Biochemist: What is the target, and where does the binder sit?

Structural biologist: It is antigen TpF1 from Chlamydiota. An 86-residue helical minibinder lies across a mostly helical site, formed by one stretch in the target's first half and another near its C-terminus. All structures and binding effects here are computed, not measured.

Biochemist: The target sequence is: MSKKTLDEAQIKTICEKLSHYLADTFVLYVKTLNYHWNMVGSQFFMYHKLLQEQYEEMAQATDELAERIRMLGHPAPGTLAQFQKLSCIEESDKIPTQEEMIRELAKIHEMLVEHGHQTIAFTDQVLDQGTSDLLVERIRFHDKQAWLLRSHFSHSG

The starting binder is: SNLSPEEMSVAKLLLNVVFLIIDKKHGLGYEQQEALKEKMEYLIENDAAFRQMLKDTLDRMEGMGFDEQEALAEALAERVWVIAQQ

In silico complex, binder last:
Amino acid sequence: MSKKTLDEAQIKTICEKLSHYLADTFVLYVKTLNYHWNMVGSQFFMYHKLLQEQYEEMAQATDELAERIRMLGHPAPGTLAQFQKLSCIEESDKIPTQEEMIRELAKIHEMLVEHGHQTIAFTDQVLDQGTSDLLVERIRFHDKQAWLLRSHFSHSG
Amino acid sequence: SNLSPEEMSVAKLLLNVVFLIIDKKHGLGYEQQEALKEKMEYLIENDAAFRQMLKDTLDRMEGMGFDEQEALAEALAERVWVIAQQ
């Protein structure tokens, strides 16, 4: 079985995709902190705990994503300006209601699941299983967070 | 169900916090996490005594400060973990 090594164009593409994923992860991390600090409402304890676990894990994830980019030989984005430019997540200075915060965060976690799958389609094709494995871990985390945030809502008719 | 739709929603939210506490405390691998999620979903939908345990915990939490609520959630998490291992 012949070995396949990544060429520089493939490495560049992977690092660009990871840089967008890292930026989105960082913006979600900041948004989760913002809502953790500013949330008020009847379910404060439970949401405060859920959001704390989320932003703590995502802080670690940004380091893992950045380190993967560096292992592939490219500089990682690392400034707020870079993250703002790379991320597709919109931010607002307004404080939403508790339910709006939770639904918004869940939606963004679901977006990161989708973007992770899209990136894996490429990394699997080029046999970069190290990057694919990292993204499977990210997908599992975000899918679980979306579930933890949404699964308690009533679906009354 | 012995809980109203609103009570069920809050009980599910408490159970999600319990899931996080268990996962963090016991360092669950992926398969263990999925098994726990499935067991908890089954219990809350199908076991009236389990639902009542959650409601009793929520009732006790009312009026408590954050640290006391956390201690109750941690105690509940240990009970749920024992139940899930059976």

The first trial is L13→F/L20→F/F66→D. Binder L13 rests on target Q43, M46, Y47 and H152, L20 on target L50 and E53, and F66 on target F44, F45, H48 and K49. Beneficial, detrimental or neutral?

Structural biologist: Predicted to be very detrimental. No reliable pose emerges. Crowding or the loss of an aromatic contact could be responsible, but the replacements cannot be separated.

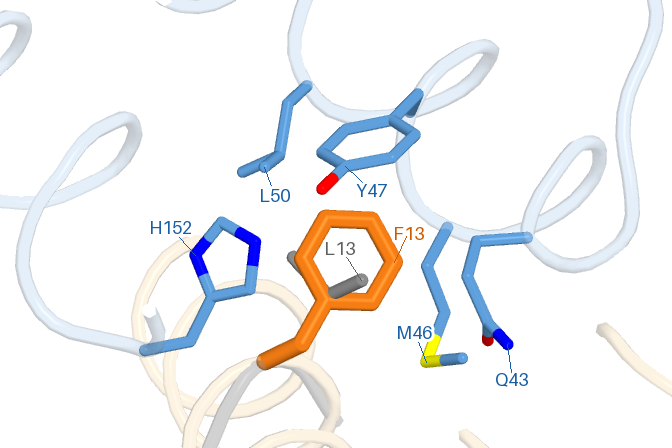
L13→F overlaid on the earlier pose near target M46, Y47 and H152, with the old side chain gray, the new one orange and target residues blue. The close-ups each come from a single predicted structure, whose polar contacts are dashed; the discussion ignores those that don't recur across predictions.

Biochemist: Next is L13→Y/V17→I/E41→N. Binder L13 is as before, V17 touches target M46 and L50, and E41 contacts and hydrogen-bonds to target W147. What should happen to binding?

Structural biologist: It probably weakens greatly, and the model cannot place the binder confidently. Extra bulk on helix 1 is one possible cause.

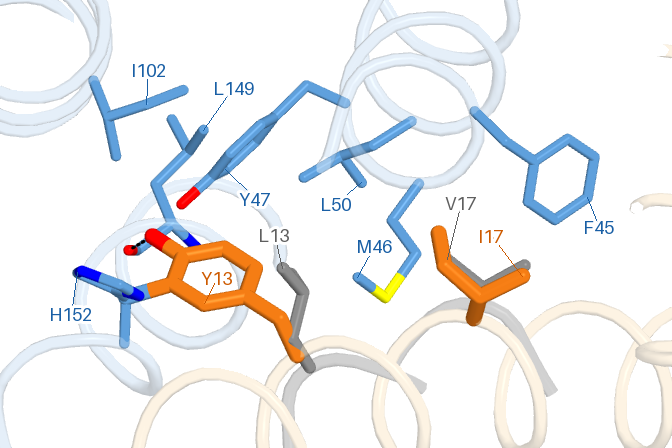
L13→Y/V17→I near target M46, Y47, L50 and H152.

Biochemist: Binder K24 lies against target E53 and forms a salt bridge with it. Does K24→F weaken or strengthen the grip?

Structural biologist: Weakens it, by prediction. The phenylalanine finds no lasting contact, so a charge pair is apparently surrendered for nothing.

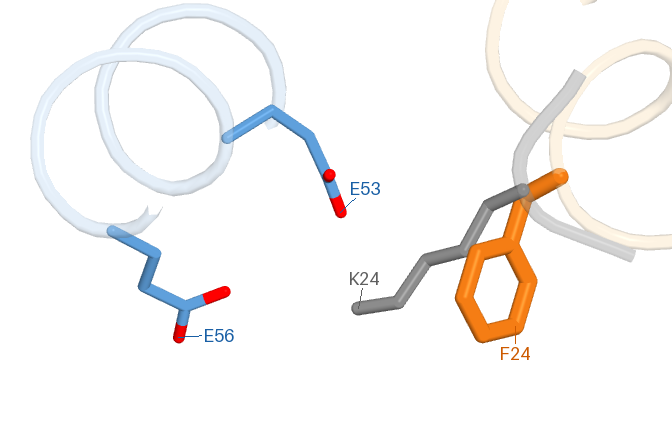
K24→F near target E53 and E56.

Biochemist: Take L14→V/Q33→Y/F66→E. Binder L14 grazes target M46, Q33 hydrogen-bonds to target K144, and F66 covers the patch around target F45. Is this a better binder than the current lead?

Structural biologist: No, it is predicted to be far poorer, with no dependable pose. Both trials putting an acid at binder position 66 fare badly, though neither isolates it.

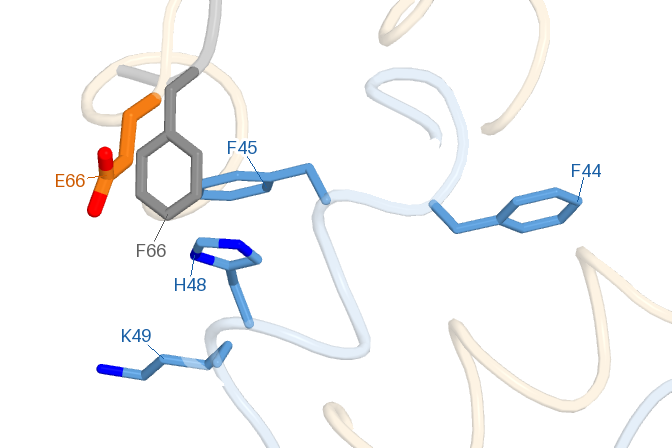
F66→E near target F44, F45, H48 and K49.

Biochemist: Is L20→K expected to increase affinity? That binder leucine sits against target L50 and E53.

Structural biologist: No, a large decrease is expected, and the pose is uncertain. Although target E53 is close, a positive charge may sit poorly beside target L50, with K49 and K144 also nearby.

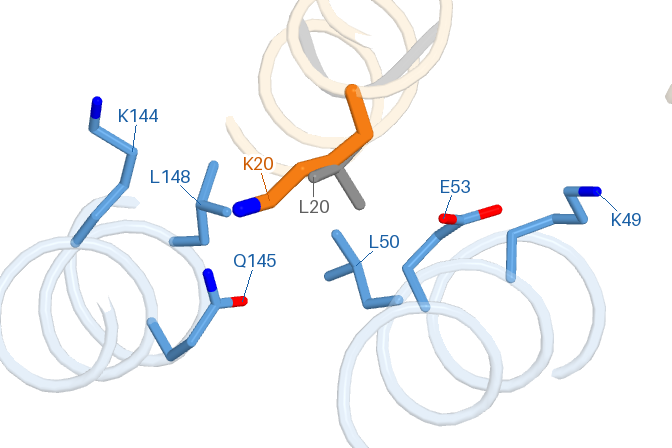
L20→K overlaid on the earlier pose near target K49, L50, E53 and K144.

Biochemist: Binder V17 nestles against target M46 and L50. Does V17→T strengthen, weaken or preserve binding?

Structural biologist: Weakens it, by this estimate. Threonine keeps target M46 but trades L50 for K49. Binder F19 leaves target W147, while binder E34 gains a salt bridge to target K144. A hydroxyl probably suits this greasy spot less than a methyl does.

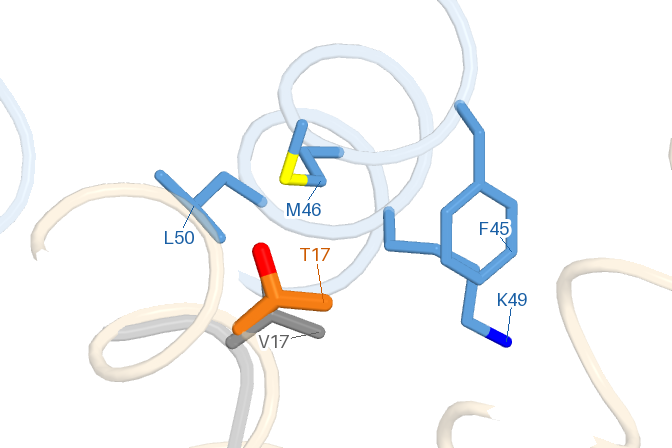
V17→T near target M46, K49 and L50.

Biochemist: In K12→W/K37→F/A73→I, the original binder residues touch target H152, W147 and F45, respectively. How would you label it?

Structural biologist: Strongly detrimental in the prediction, with no credible pose. These bulkier side chains may not fit, but none can be blamed individually.

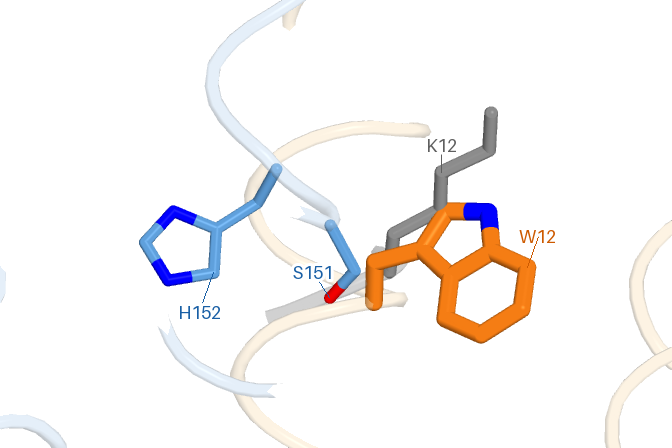
K12→W near target S151 and H152.

Biochemist: Binder N16 rests on target L148 and hydrogen-bonds to its backbone and to target S151. What do you expect from N16→L?

Structural biologist: Probably much weaker binding. Leucine touches target W147, L148 and H152, but its side chain cannot hydrogen-bond. Nonpolar contact alone seems a poor substitute here.

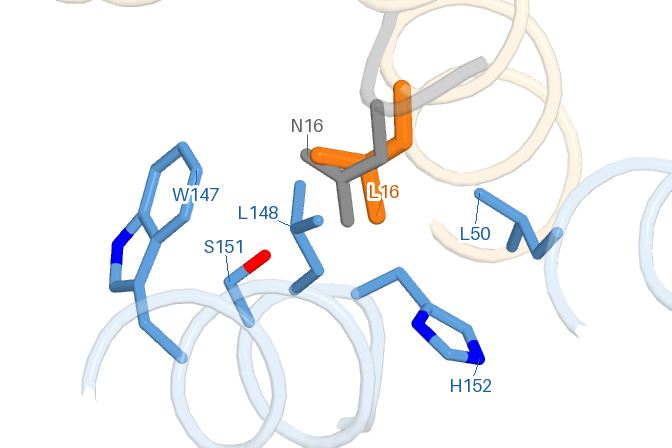
N16→L near target W147, L148, S151 and H152.

Biochemist: What does L13→S do to the grip, given that the binder leucine sits among target Q43, M46, Y47 and H152?

Structural biologist: It loosens sharply in the model. Serine hydrogen-bonds to target Q43 and Y47 and still touches M46, and binder M61 reaches target F45. However, binder S9 and K12 lose target H152, and binder V17 loses target L50. Leucine's bulk likely seats this whole stretch of helix.

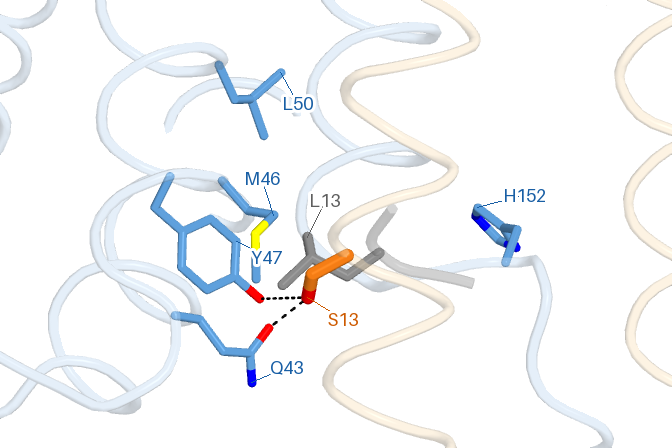
L13→S near target Q43, M46, Y47 and H152.

Biochemist: Binder Q69, on helix 4, leans on target F45. Does Q69→K make a better binder?

Structural biologist: Yes, a better one is predicted, and it becomes the current lead. Lysine touches the same F45, so the contacts do not explain the gain. Its long chain or its charge may suit the aromatic ring.

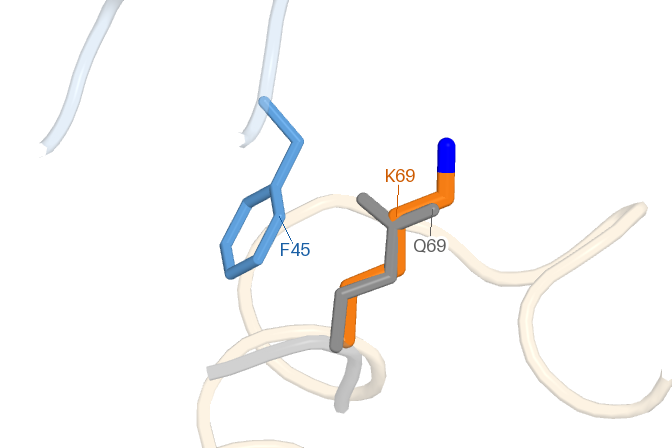
Q69→K beside target F45.

Biochemist: On that lead, should L20→Q raise affinity? The binder leucine contacts target L50 and E53.

Structural biologist: Yes, an increase is expected, and it is carried forward. Glutamine keeps both contacts and adds target L148. A neutral amide may suit this partly greasy, partly charged spot better than either leucine or a charged lysine.

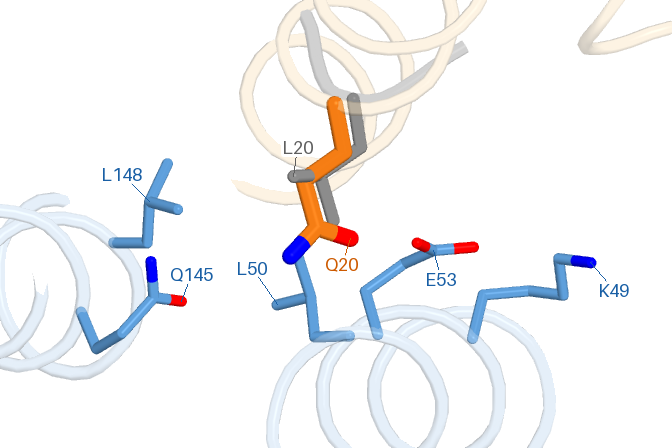
L20→Q near target L50, E53 and L148.

Biochemist: What is your estimate for N16→E, replacing the binder asparagine that hydrogen-bonds to target S151 and the L148 backbone?

Structural biologist: Binding weakens greatly, by this estimate. Glutamate touches only target L148 and makes neither bond. Binder K12 loses target H152, binder Q20 loses target L148, and a salt bridge from binder E34 to target K144 disappears. The cost may come from a charge left without partners.

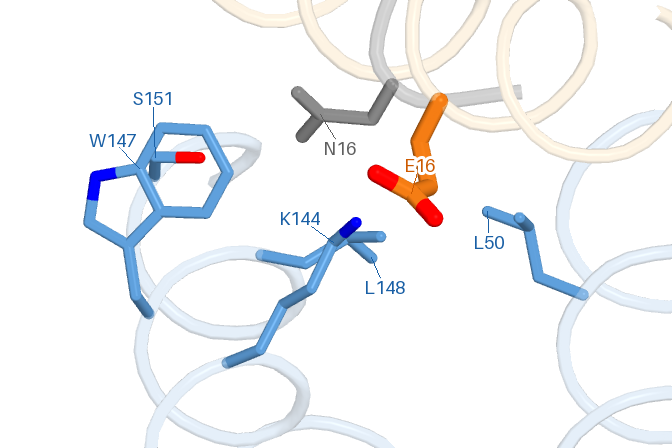
N16→E near target W147, L148 and S151.

Biochemist: Now N16→E/Q33→E/E41→W. Binder N16 has those same bonds, Q33 now only brushes target K144, and E41 touches and hydrogen-bonds to target W147. Which label fits?

Structural biologist: Beneficial, as predicted, and all three enter the current lead. Binder E16 now contacts target W147, L148 and H152, hydrogen-bonding to the histidine's side chain and backbone. Binder W41 lies against target W147 and S151. Binder E33 and D23 form salt bridges to target K144, while E34 loses its own. Since N16→E alone does badly, its companions may help it find partners, but their shares are unknown.

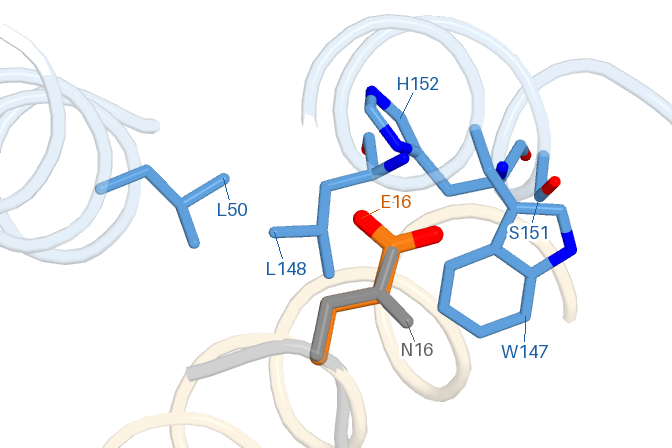
N16→E near target W147, L148, S151 and H152.

Biochemist: Binder K37 lies along target W147. What would K37→I do to binding, if anything?

Structural biologist: Probably nothing, so the current lead stays. Isoleucine keeps target W147 and adds K144. Binder E16 gains a hydrogen bond to target S151, binder K24 pairs with target E56, and binder V17 shifts from target L50 to K49. Hydrocarbon against the ring seems to be enough.

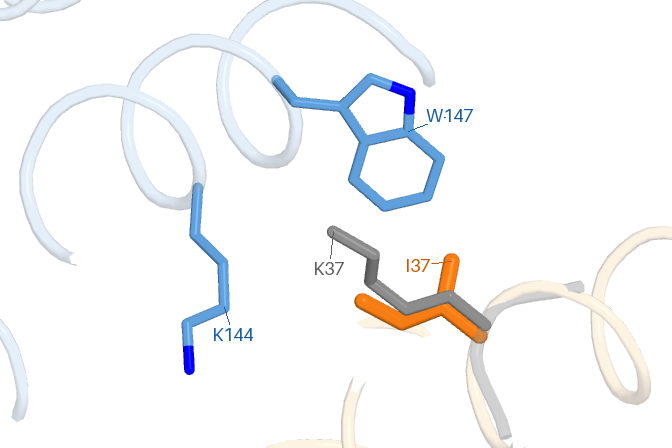
K37→I near target K144 and W147.

Biochemist: And does K37→Q, replacing that same lysine on target W147, tighten or loosen the grip?

Structural biologist: It loosens markedly in the prediction. Glutamine leaves W147 to touch and hydrogen-bond to target K144. Binder E16 loses its bonds to target H152, and binder D23 its salt bridge. New contacts from binder L13 to target H152 and binder V17 to target K49 apparently cannot compensate. Uncovering the ring may unsettle the surrounding network.

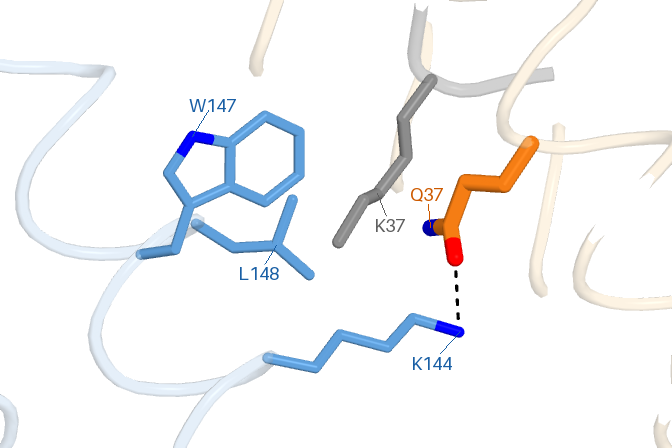
K37→Q near target K144, W147 and L148.

Biochemist: Which design is best overall?

Structural biologist: The one carrying N16→E/L20→Q/Q33→E/E41→W/Q69→K. It is predicted to bind far better than the start, with a confidently modelled interface.

Its sequence is: SNLSPEEMSVAKLLLEVVFQIIDKKHGLGYEQEEALKEKMWYLIENDAAFRQMLKDTLDRMEGMGFDEKEALAEALAERVWVIAQQ

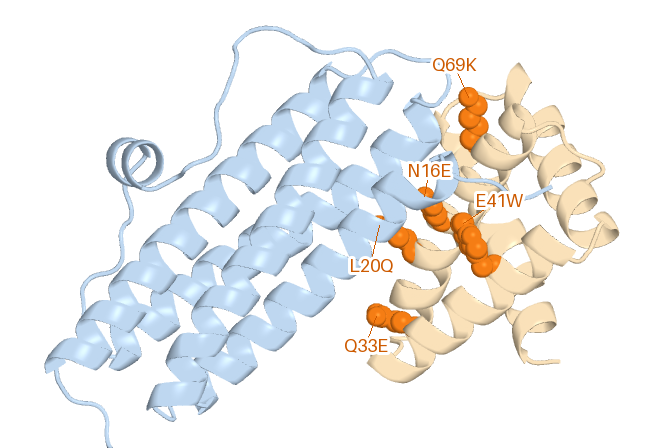
The final complex, with the target pale blue, the binder pale orange and side chains that differ from the start as orange spheres.

Biochemist: So what does this target want from a binder?

Structural biologist: On helix 1, the predictions favor nonpolar L13 and V17 against the target's M46, Y47 and L50 patch, neutral Q20 reaching target L148, and positive K24 opposite target E53. Binder position 16 appears to need satisfied hydrogen bonds, and glutamate is favored there only alongside E33 and W41.

Target K144 pairs with the binder's acidic D23 and E33. Target W147 is covered by binder W41 and by position 37, where lysine or isoleucine serves. Helix 4 surrounds target F45 with F66, K69, E70 and A73, though only the lysine is tested alone.

The predictions argue against serine at binder position 13, threonine at 17, leucine or an unpartnered acid at 16, lysine at 20, phenylalanine at 24 and glutamine at 37. Aromatics at 13 and acids at 66 are also suspect, but only on the evidence of combined replacements.